The target was the chromosomal replication initiator DnaA C-terminal domain-containing protein from Bacteroidales.

Target sequence: MIMINEVSKKTGIPVNDLLGKSRKHEVSCVRQLYYKLLKEKTGFSTAKVAELCSRNHATVLYGIRKVNDMLQIGDKYAVRMWNKIKDLEA

Starting antibody Fv, numbered sequentially along each chain: VH: EVQLEESGGGLVTPGGSLRLSCAASGYNTNSRQMSWVRQTPEKRLEWVAFILGGFGITSYPDTVKGRFTISRDDAKNTLYLQMSSLQSEDTAMYYCTRLATQYNGYWGRGTTLTVSS VL: QAVVTQESALTTSPGETVTLTCRSSTGDITDDHHANWVQEKPDHLFTGLIGATSKRVAGVPVRFSGSLIGGKAALTITGAQTEDEAIYFCALQLDIDYVFGGGTKLTVL

Folding the sequences together gives this model.
């Protein structure tokens, strides 16, 4: 998985939780930030990101939109986690 | 101080094979997105190969799929393009590049391939 | 297969703002795919300018910017300079595939 070990190390969210279905807010937020990171750093479509993460397209699409909204309003957790991973390179 | 240096170009006859190399210095290409792009004699740019990640996700346009193979040697910080079944349409200047990322816009100076009878 | 179309030539003057465009035969260019801009100067000198549609490559002058306008990718040079005379290529990323446009020759007089 592209960049997933670095995301796990920087955010403290285990790789299994990033790839899993945990509904904990902190885990879900970082998982959705990971979808955003993949899309921005690879240039892959949301459909390709969904394929790589074993998710349906709608889940990835909504996840990216949700974290973009959270970043725009300045959600403290989302901003802090995004700032830890936003400069990772593909 | 980042340099991408292509080599291995030359003259081949149709049906021939050749391997291009791209030696990188000042930048670690491990697991990074890297590409081969060619400029035809008509001055058109054509993407010919893409590699990304430790798993080596690769892609090729239909014009070269099955004939060209991109690979890399992380220990040598070197990218390769193995070309086979070469045709006259493959005549071009070949560039190694980290195509169009927000971090790096590095292109090599190219190496020339001529496919002629 | 997608065909990417650019203006063949544009002329501007020093200090003017000029916009180069890039369109796809398959439909509107959106933020679901990346448009990338590459500059070619004499002696086959290629330099990446813009990646991920709007992200300026480090070291590229701030007068260069990338955006989406009306379903096209756009490269805008705000305050063109004589050294900006070059050929500008758009590369459209469609997932893991890339398609280049034919290039725009920008003349600065």
């Amino acid at each position: 998985m592209i960049m997933i070990n670095e995301v796990s190390k920087k955010t403290g969210i285990p790789v299994n939780d990033l790839l899993g279905k945990s509904r904990k807010h902190e885990v879900s937020c970082v998982r959705q930030l990971y979808y955003k990171l993949l899309k921005e750093k690879t240039g892959f479509s949301t459909a390709k990101v969904a394929e790589l993460c074993s998710r349906n397209h709608a889940t990835v699409l909504y996840g990216i939109r949700k974290v973009n909204d959270m970043l725009q309003i300045g959600d403290k957790y989302a901003v802090r986690m995004w700032n830890k991973i936003k400069d990772l390179e593909a | 101080e980042v340099q991408l240096e292509e080599s291995g170009g030359g003259l081949v006859t149709p049906g021939g094979s050749l391997r291009l190399s791209c030696a990188a210095s000042g930048y670690n290409t491990n697991s990074r997105q890297m590409s081969w792009v060619r400029q035809t004699p008509e001055k058109r740019l054509e993407w010919v190969a893409f590699i990304l990640g430790g798993f080596g996700i690769t892609s090729y346009p239909d014009t070269v799929k099955g004939r060209f193979t991109i690979s890399r040697d992380d220990a040598k910080n070197t990218l390769y393009l193995q070309m086979s079944s070469l045709q006259s349409e493959d005549t071009a200047m070949y560039y190694c590049t980290r195509l169009a990322t927000q971090y790096n816009g590095y292109w090599g100076r190219g190496t020339t391939l001529t496919v002629s009878s | 297969q997608a065909v990417v179309t650019q203006e063949s030539a544009l002329t501007t003057s020093p200090g003017e703002t000029v916009t180069l465009t890039c369109r796809s035969s398959t439909g509107d260019i959106t933020d679901d795919h990346h448009a990338n801009w590459v500059q070619e100067k004499p002696d086959h000198l290629f330099t990446g300018l813009i990646g991920a549609t709007s992200k300026r490559v480090a070291g590229v002058p701030v007068r260069f910017s990338g955006s989406l306008i009306g379903g096209k990718a756009a490269l805008t040079i705000t305050g063109a300079q004589t050294e900006d005379e070059a050929i500008y290529f758009c590369a459209l990323q469609l997932d893991i595939d890339y398609v280049f446009g034919g290039g725009t020759k920008l003349t600065v007089l």

All structures and binding outcomes here were predicted by computation, and none was measured.

## Mutant 1: Arg32 and Asn104

The first mutant was heavy-chain p.Arg32Ser + p.Asn104Ser. Arg32, in CDR-H1, had hydrogen-bonded to the backbone of target Glu89, a residue that Asn104 in CDR-H3 only grazed.

If I had to sum up the prediction in a word, it'd be "worse" than the parent, the best design so far. Neither serine made a firm contact, and heavy-chain Tyr27 lost its hydrogen bond to Glu89. Serine may have been too short to replace arginine beside the target's acidic tail.

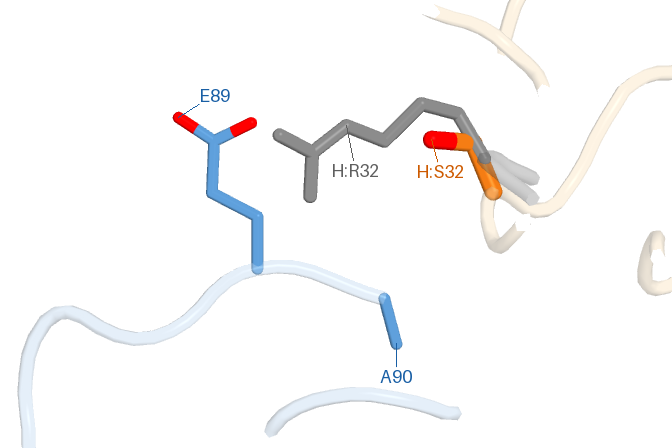
Heavy-chain p.Arg32Ser near target Glu89 and Ala90, with the old side chain gray, the new one orange and target residues blue. Only one of the repeated predictions is pictured each time, with dashes for its possible hydrogen bonds; the discussion ignores those that don't recur across predictions.

## Mutant 2: His33 and Asp95

Light-chain p.His33Gln + p.Asp95Asn changed a histidine that brushed target Lys39 and a CDR-L3 aspartate that hydrogen-bonded to target Ser45 and lay against Lys48.

This mutant's predicted binding underperformed the parent's. Asn95 kept the hydrogen bonds but lost Lys48, suggesting that the negative charge mattered, although Gln33 also lost touch with the target.

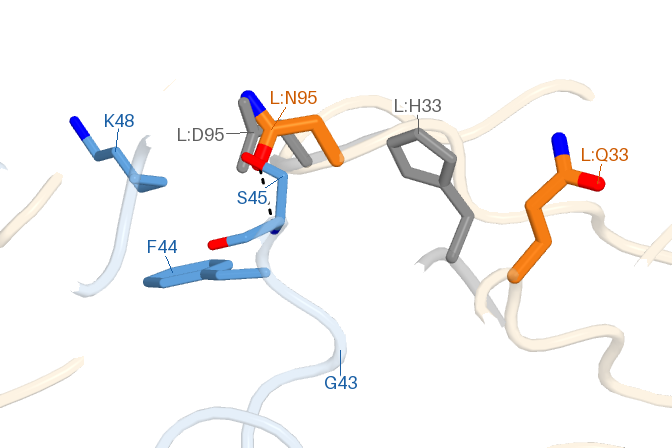
Light-chain p.His33Gln + p.Asp95Asn, with target Ser45 and Lys48.

## Mutant 3: Gln93 and Asp95

Light-chain p.Gln93Glu + p.Asp95Gly removed that same aspartate and altered Gln93, which had hydrogen-bonded to the backbone of target Thr42 and rested on Gly43.

With these mutations, modelled binding appeared greatly diminished. No reliable binding geometry emerged, so I could only suspect that losing CDR-L3's hydrogen bonds was responsible.

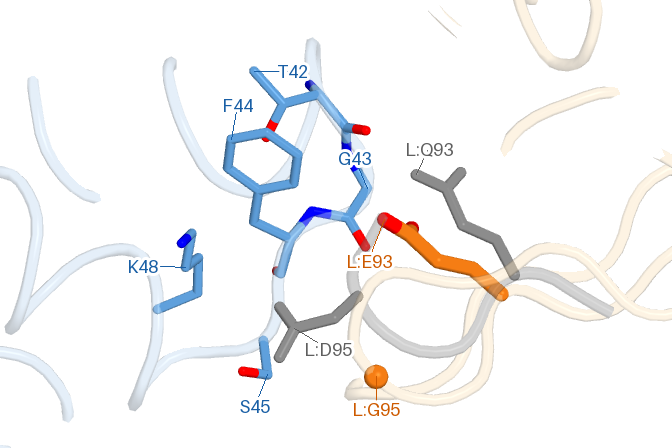
Light-chain p.Gln93Glu + p.Asp95Gly overlaid on the parent's pose, near target Thr42, Gly43 and Ser45.

## Mutant 4: Leu52 and Arg98

Next came heavy-chain p.Leu52Phe + p.Arg98Glu. Leu52, in CDR-H2, had nestled against target Ile2, Thr42, Phe44 and Ala90. Arg98, in CDR-H3, had formed a salt bridge with target Glu89 and a hydrogen bond to Ala90's backbone.

The pair weakened predicted binding. Phe52 preserved most of the packing, but Glu98 disengaged, and heavy-chain Tyr27 and Arg32 lost their bonds to Glu89. Repulsion between the glutamates was a plausible cause.

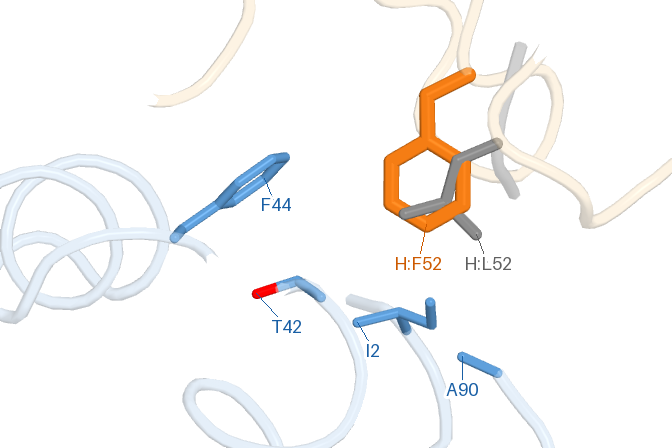
Heavy-chain p.Leu52Phe among target Ile2, Thr42, Phe44 and Ala90.

## Mutant 5: Phe55 and Arg98

Heavy-chain p.Phe55Leu + p.Arg98Ser replaced the salt-bridging arginine and a phenylalanine with no lasting target contact.

In a word, the computed verdict was "worse." Leu55 reached target Met1, Ile2 and Leu52, but Ser98 held nothing, and the bonds around target Glu89 fell away again. Simply losing the arginine may therefore have been costly, even without repulsion.

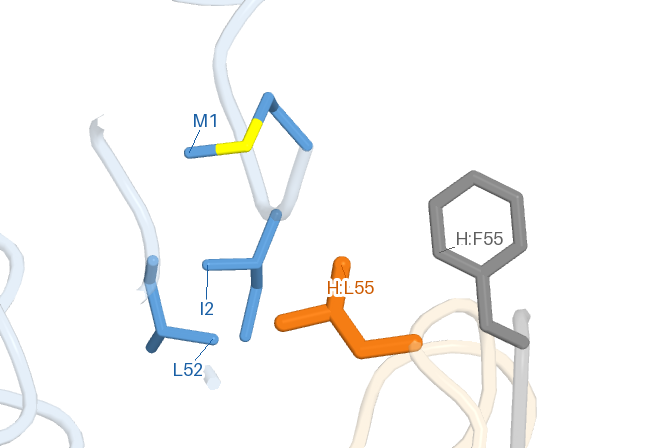
Heavy-chain p.Phe55Leu beside target Met1, Ile2 and Leu52.

## Mutant 6: Tyr103 and Asp32

This mutant carried heavy-chain p.Tyr103His + light-chain p.Asp32Glu. Tyr103 had hydrogen-bonded to target Lys41 and the Leu88 backbone while touching Glu89. Asp32, in CDR-L1, had salt-bridged to target Lys39, touched Ser45 and hydrogen-bonded to Thr46.

Its predicted binding paralleled the parent's. His103 kept tyrosine's hydrogen bonds, while Glu32 held only the Thr46 backbone. The Lys39 salt bridge seemed dispensable here.

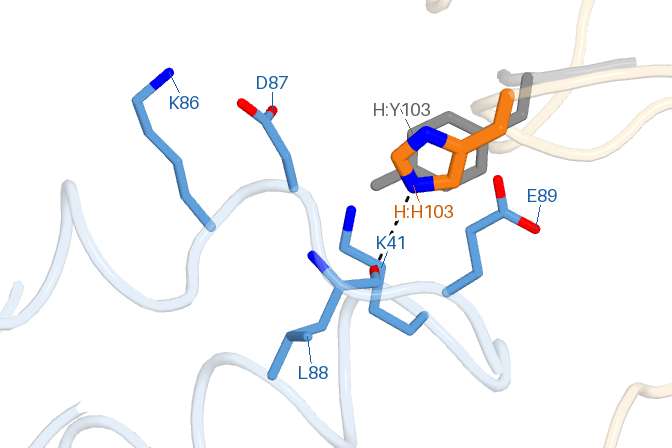
Heavy-chain p.Tyr103His near target Lys41, Asp87, Leu88 and Glu89.

## Mutant 7: Leu52 and Asp95

Heavy-chain p.Leu52His + light-chain p.Asp95Gly changed the leucine against target Phe44 and the aspartate holding target Ser45.

In their presence, computed binding appeared reduced. His52 retained only target Ile2, and Gly95 merely skimmed the surface. Poorer hydrophobic packing and missing hydrogen bonds could both have contributed.

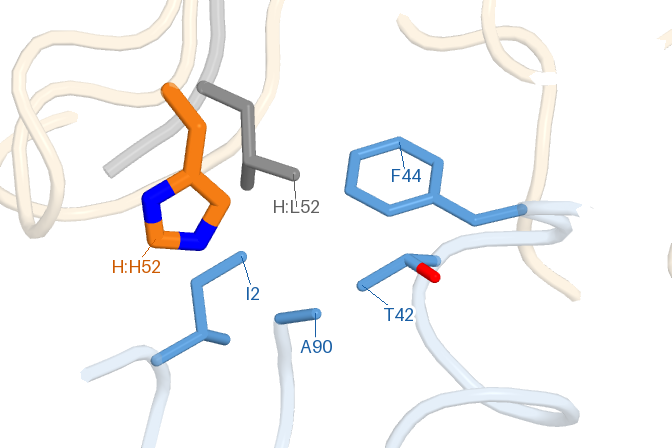
Heavy-chain p.Leu52His with target Ile2, Thr42, Phe44 and Ala90.

## Mutant 8: Gln33 and Ile57

Heavy-chain p.Gln33Leu + p.Ile57Trp altered lightly engaged residues: Gln33 had grazed target Lys41, Thr42 and Ala90, and Ile57 had brushed target Ile2.

These substitutions weakened modelled binding. Leu33 met target Thr42 and Phe44, and Trp57 met target Leu52, but the antibody shifted and heavy-chain Tyr27 released Glu89. Accommodating the bulky tryptophan may have displaced existing contacts.

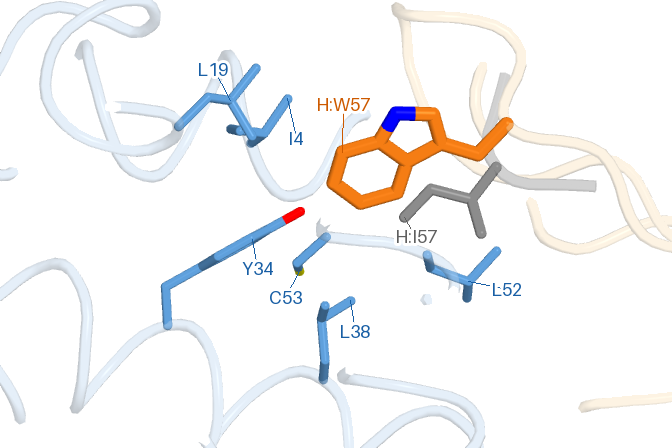
Heavy-chain p.Ile57Trp near target Tyr34, Leu38 and Leu52, with the parent overlaid on the new pose.

## Mutant 9: Arginines at 52 and 95

Heavy-chain p.Leu52Arg + light-chain p.Asp95Arg put positive charges where leucine had covered target Phe44 and aspartate had met target Ser45 and Lys48.

If I had to sum up this prediction, it'd be "far worse." There was no trustworthy pose to inspect, but burying one charge and placing another beside a lysine were both probably unfavorable.

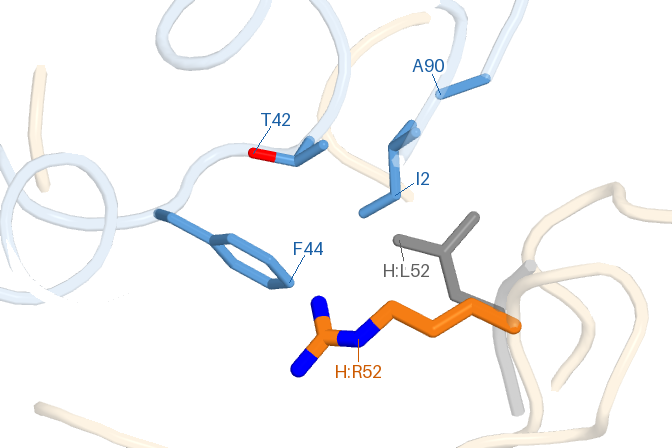
Heavy-chain p.Leu52Arg overlaid on the parent's pose, among target Ile2, Thr42, Phe44 and Ala90.

## Mutant 10: Leu52 and His34

Heavy-chain p.Leu52Phe + light-chain p.His34Asn revisited the leucine on the hydrophobic patch and replaced a histidine lying against target Glu40 and Gly43.

The mutant's expected binding roughly matched the parent's. Phe52 covered target Thr42, Phe44 and Ala90, Asn34 kept Gly43, and hydrogen bonds rearranged elsewhere. Phenylalanine thus looked tolerable, pointing toward heavy-chain p.Arg98Glu as mutant 4's problem.

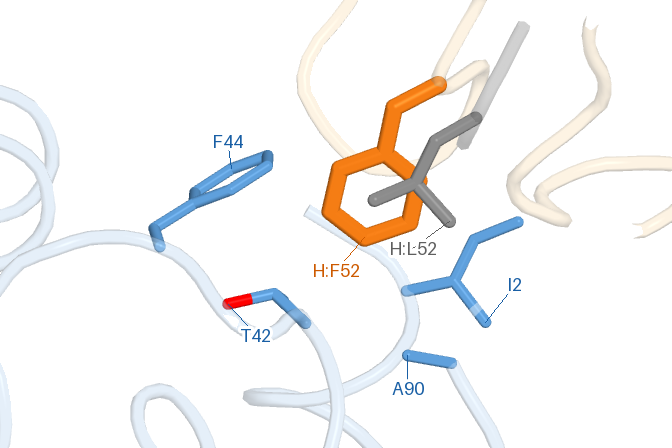
Heavy-chain p.Leu52Phe beside target Ile2, Thr42, Phe44 and Ala90.

## Mutant 11: Arg98 and Asp95

Heavy-chain p.Arg98Lys + light-chain p.Asp95Arg conserved the charge facing target Glu89 and reversed the one facing target Lys48.

With this pair, predicted binding appeared sharply diminished. No dependable complex was found. As in mutant 9, repulsion between Arg95 and the target's lysine was a suspect.

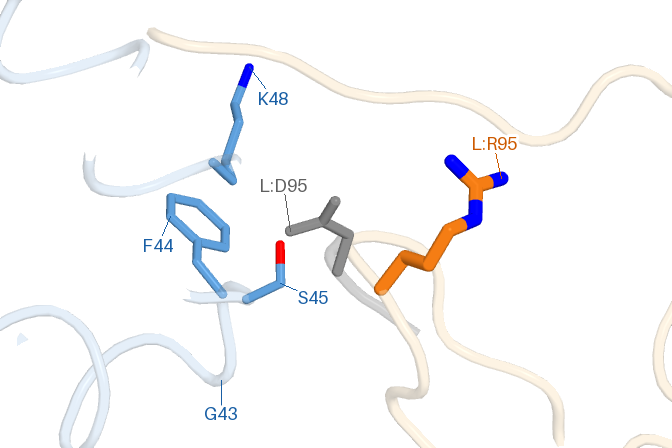
Light-chain p.Asp95Arg with target Ser45 and Lys48.

## Mutant 12: Arg98 and Asp32

Heavy-chain p.Arg98Lys + light-chain p.Asp32Gly repeated the swap opposite target Glu89 and removed the side chain holding target Lys39 and Thr46.

The combination weakened computed binding. Lys98 reproduced arginine's contacts, whereas Gly32 only brushed target Gly43. Since Glu32 had been tolerated while keeping the Thr46 backbone bond, losing that bond was a likely factor.

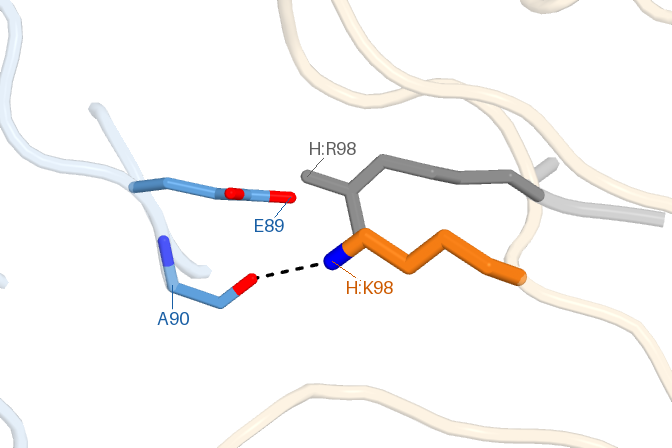
Heavy-chain p.Arg98Lys beside target Glu89 and Ala90.

## Mutant 13: Ile57 and Tyr103

Heavy-chain p.Ile57Leu + p.Tyr103Arg replaced the isoleucine grazing target Ile2 and the tyrosine engaging target Lys41, Leu88 and Glu89.

In a word, the prediction was "better," and this mutant became the parent. Leu57 reached target Phe44, while Arg103 made no stable contact. Heavy-chain Asn104 gained a hydrogen bond to target Glu89, and heavy-chain Arg32 settled against Ala90. The benefit may have come from leucine's packing or from neighbors rearranging around the target's tail.

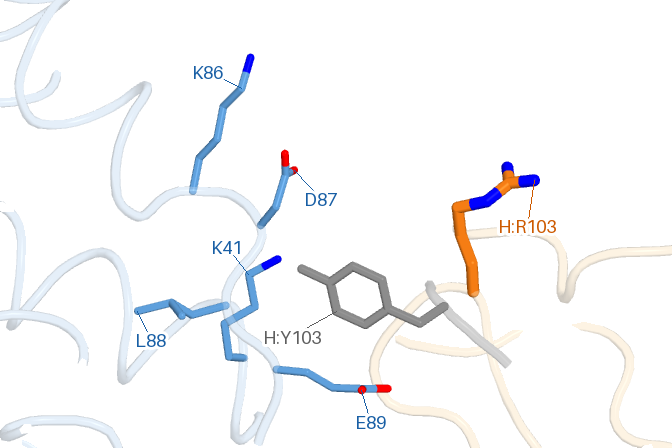
Heavy-chain p.Tyr103Arg with target Lys41, Leu88 and Glu89.

## Mutant 14: His34 and Asp97

Light-chain p.His34Ser + p.Asp97His was added to the new parent, in which His34 touched target Gly43 and Asp97 had no consistent contact.

Its predicted binding outperformed the parent's, and both mutations were carried forward. Ser34 still touched Gly43, and His97 remained unengaged. Light-chain Asp32 gained hydrogen bonding and packing with target Thr46, while heavy-chain Leu57 left Phe44. The mutated residues' own contacts did not explain the gain, which may have been indirect.

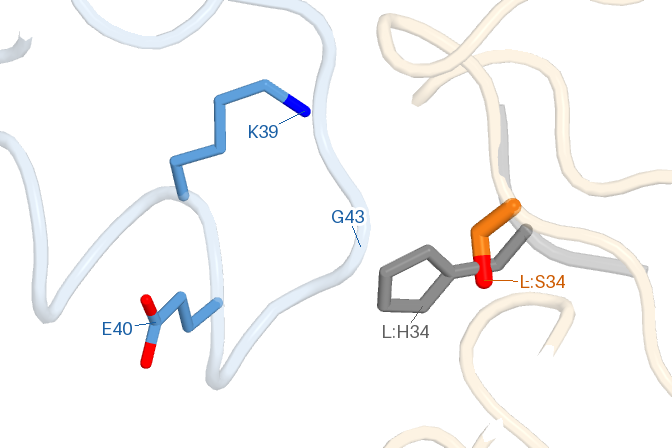
Light-chain p.His34Ser near target Lys39, Glu40 and Gly43.

## Mutant 15: Asn104 and Ile96

Heavy-chain p.Asn104Ser + light-chain p.Ile96Glu changed the asparagine now bonded to target Glu89 and an isoleucine resting on target Phe44.

In their presence, modelled binding appeared essentially unaffected, so the parent stayed. Ser104 lost the hydrogen bond, but Glu96 formed a salt bridge with target Lys48 and heavy-chain Leu57 returned to Phe44. Gains and losses plausibly cancelled.

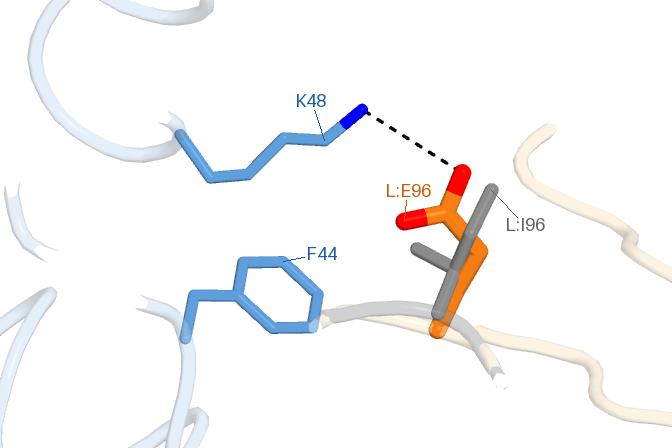
Light-chain p.Ile96Glu with target Phe44 and Lys48.

## What the predictions favored

The best design was mutant 14, combining heavy-chain p.Ile57Leu + p.Tyr103Arg with light-chain p.His34Ser + p.Asp97His. It had a confidently modelled interface and far better predicted binding than the starting antibody.

Final sequence: VH: EVQLEESGGGLVTPGGSLRLSCAASGYNTNSRQMSWVRQTPEKRLEWVAFILGGFGLTSYPDTVKGRFTISRDDAKNTLYLQMSSLQSEDTAMYYCTRLATQRNGYWGRGTTLTVSS VL: QAVVTQESALTTSPGETVTLTCRSSTGDITDDHSANWVQEKPDHLFTGLIGATSKRVAGVPVRFSGSLIGGKAALTITGAQTEDEAIYFCALQLDIHYVFGGGTKLTVL

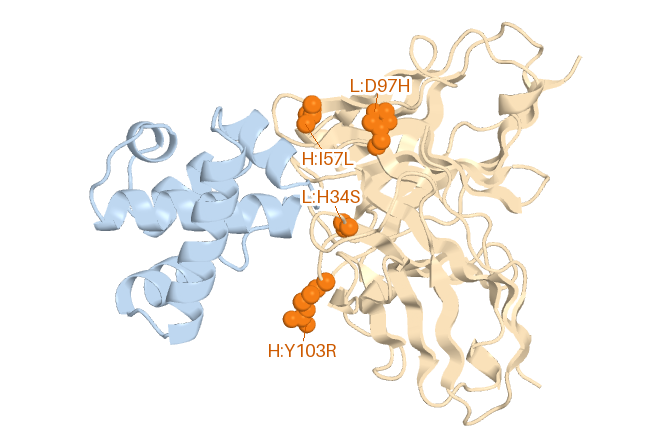
The final complex, with the target pale blue, the antibody pale orange and the mutated side chains as orange spheres.

Because mutations always came in pairs, preferences at single positions remained inferences. Around target Glu89 and Ala90, the predictions favored positive side chains at heavy-chain 32 and 98, supported by hydrogen bonds from heavy-chain Tyr27 and Asn104. Around target Phe44, they favored hydrophobic cover from heavy-chain Phe50 and Leu52, with phenylalanine tolerated at 52. Light-chain Ile96 joined that cover, though glutamate was accepted there.

Along target Thr42 to Lys48, they favored polar light-chain partners: Gln93 for the Thr42 backbone, an acid at 32 for Thr46, and Asp95 for Ser45 and Lys48. Heavy-chain 103 and light-chain 34 offered room for change.

The predictions argued against replacing light-chain Asp95, especially with arginine, and against removing heavy-chain 98's positive charge. They also disfavored designs with polar or charged residues at heavy-chain 52, tryptophan at heavy-chain 57, or glycine at light-chain 32.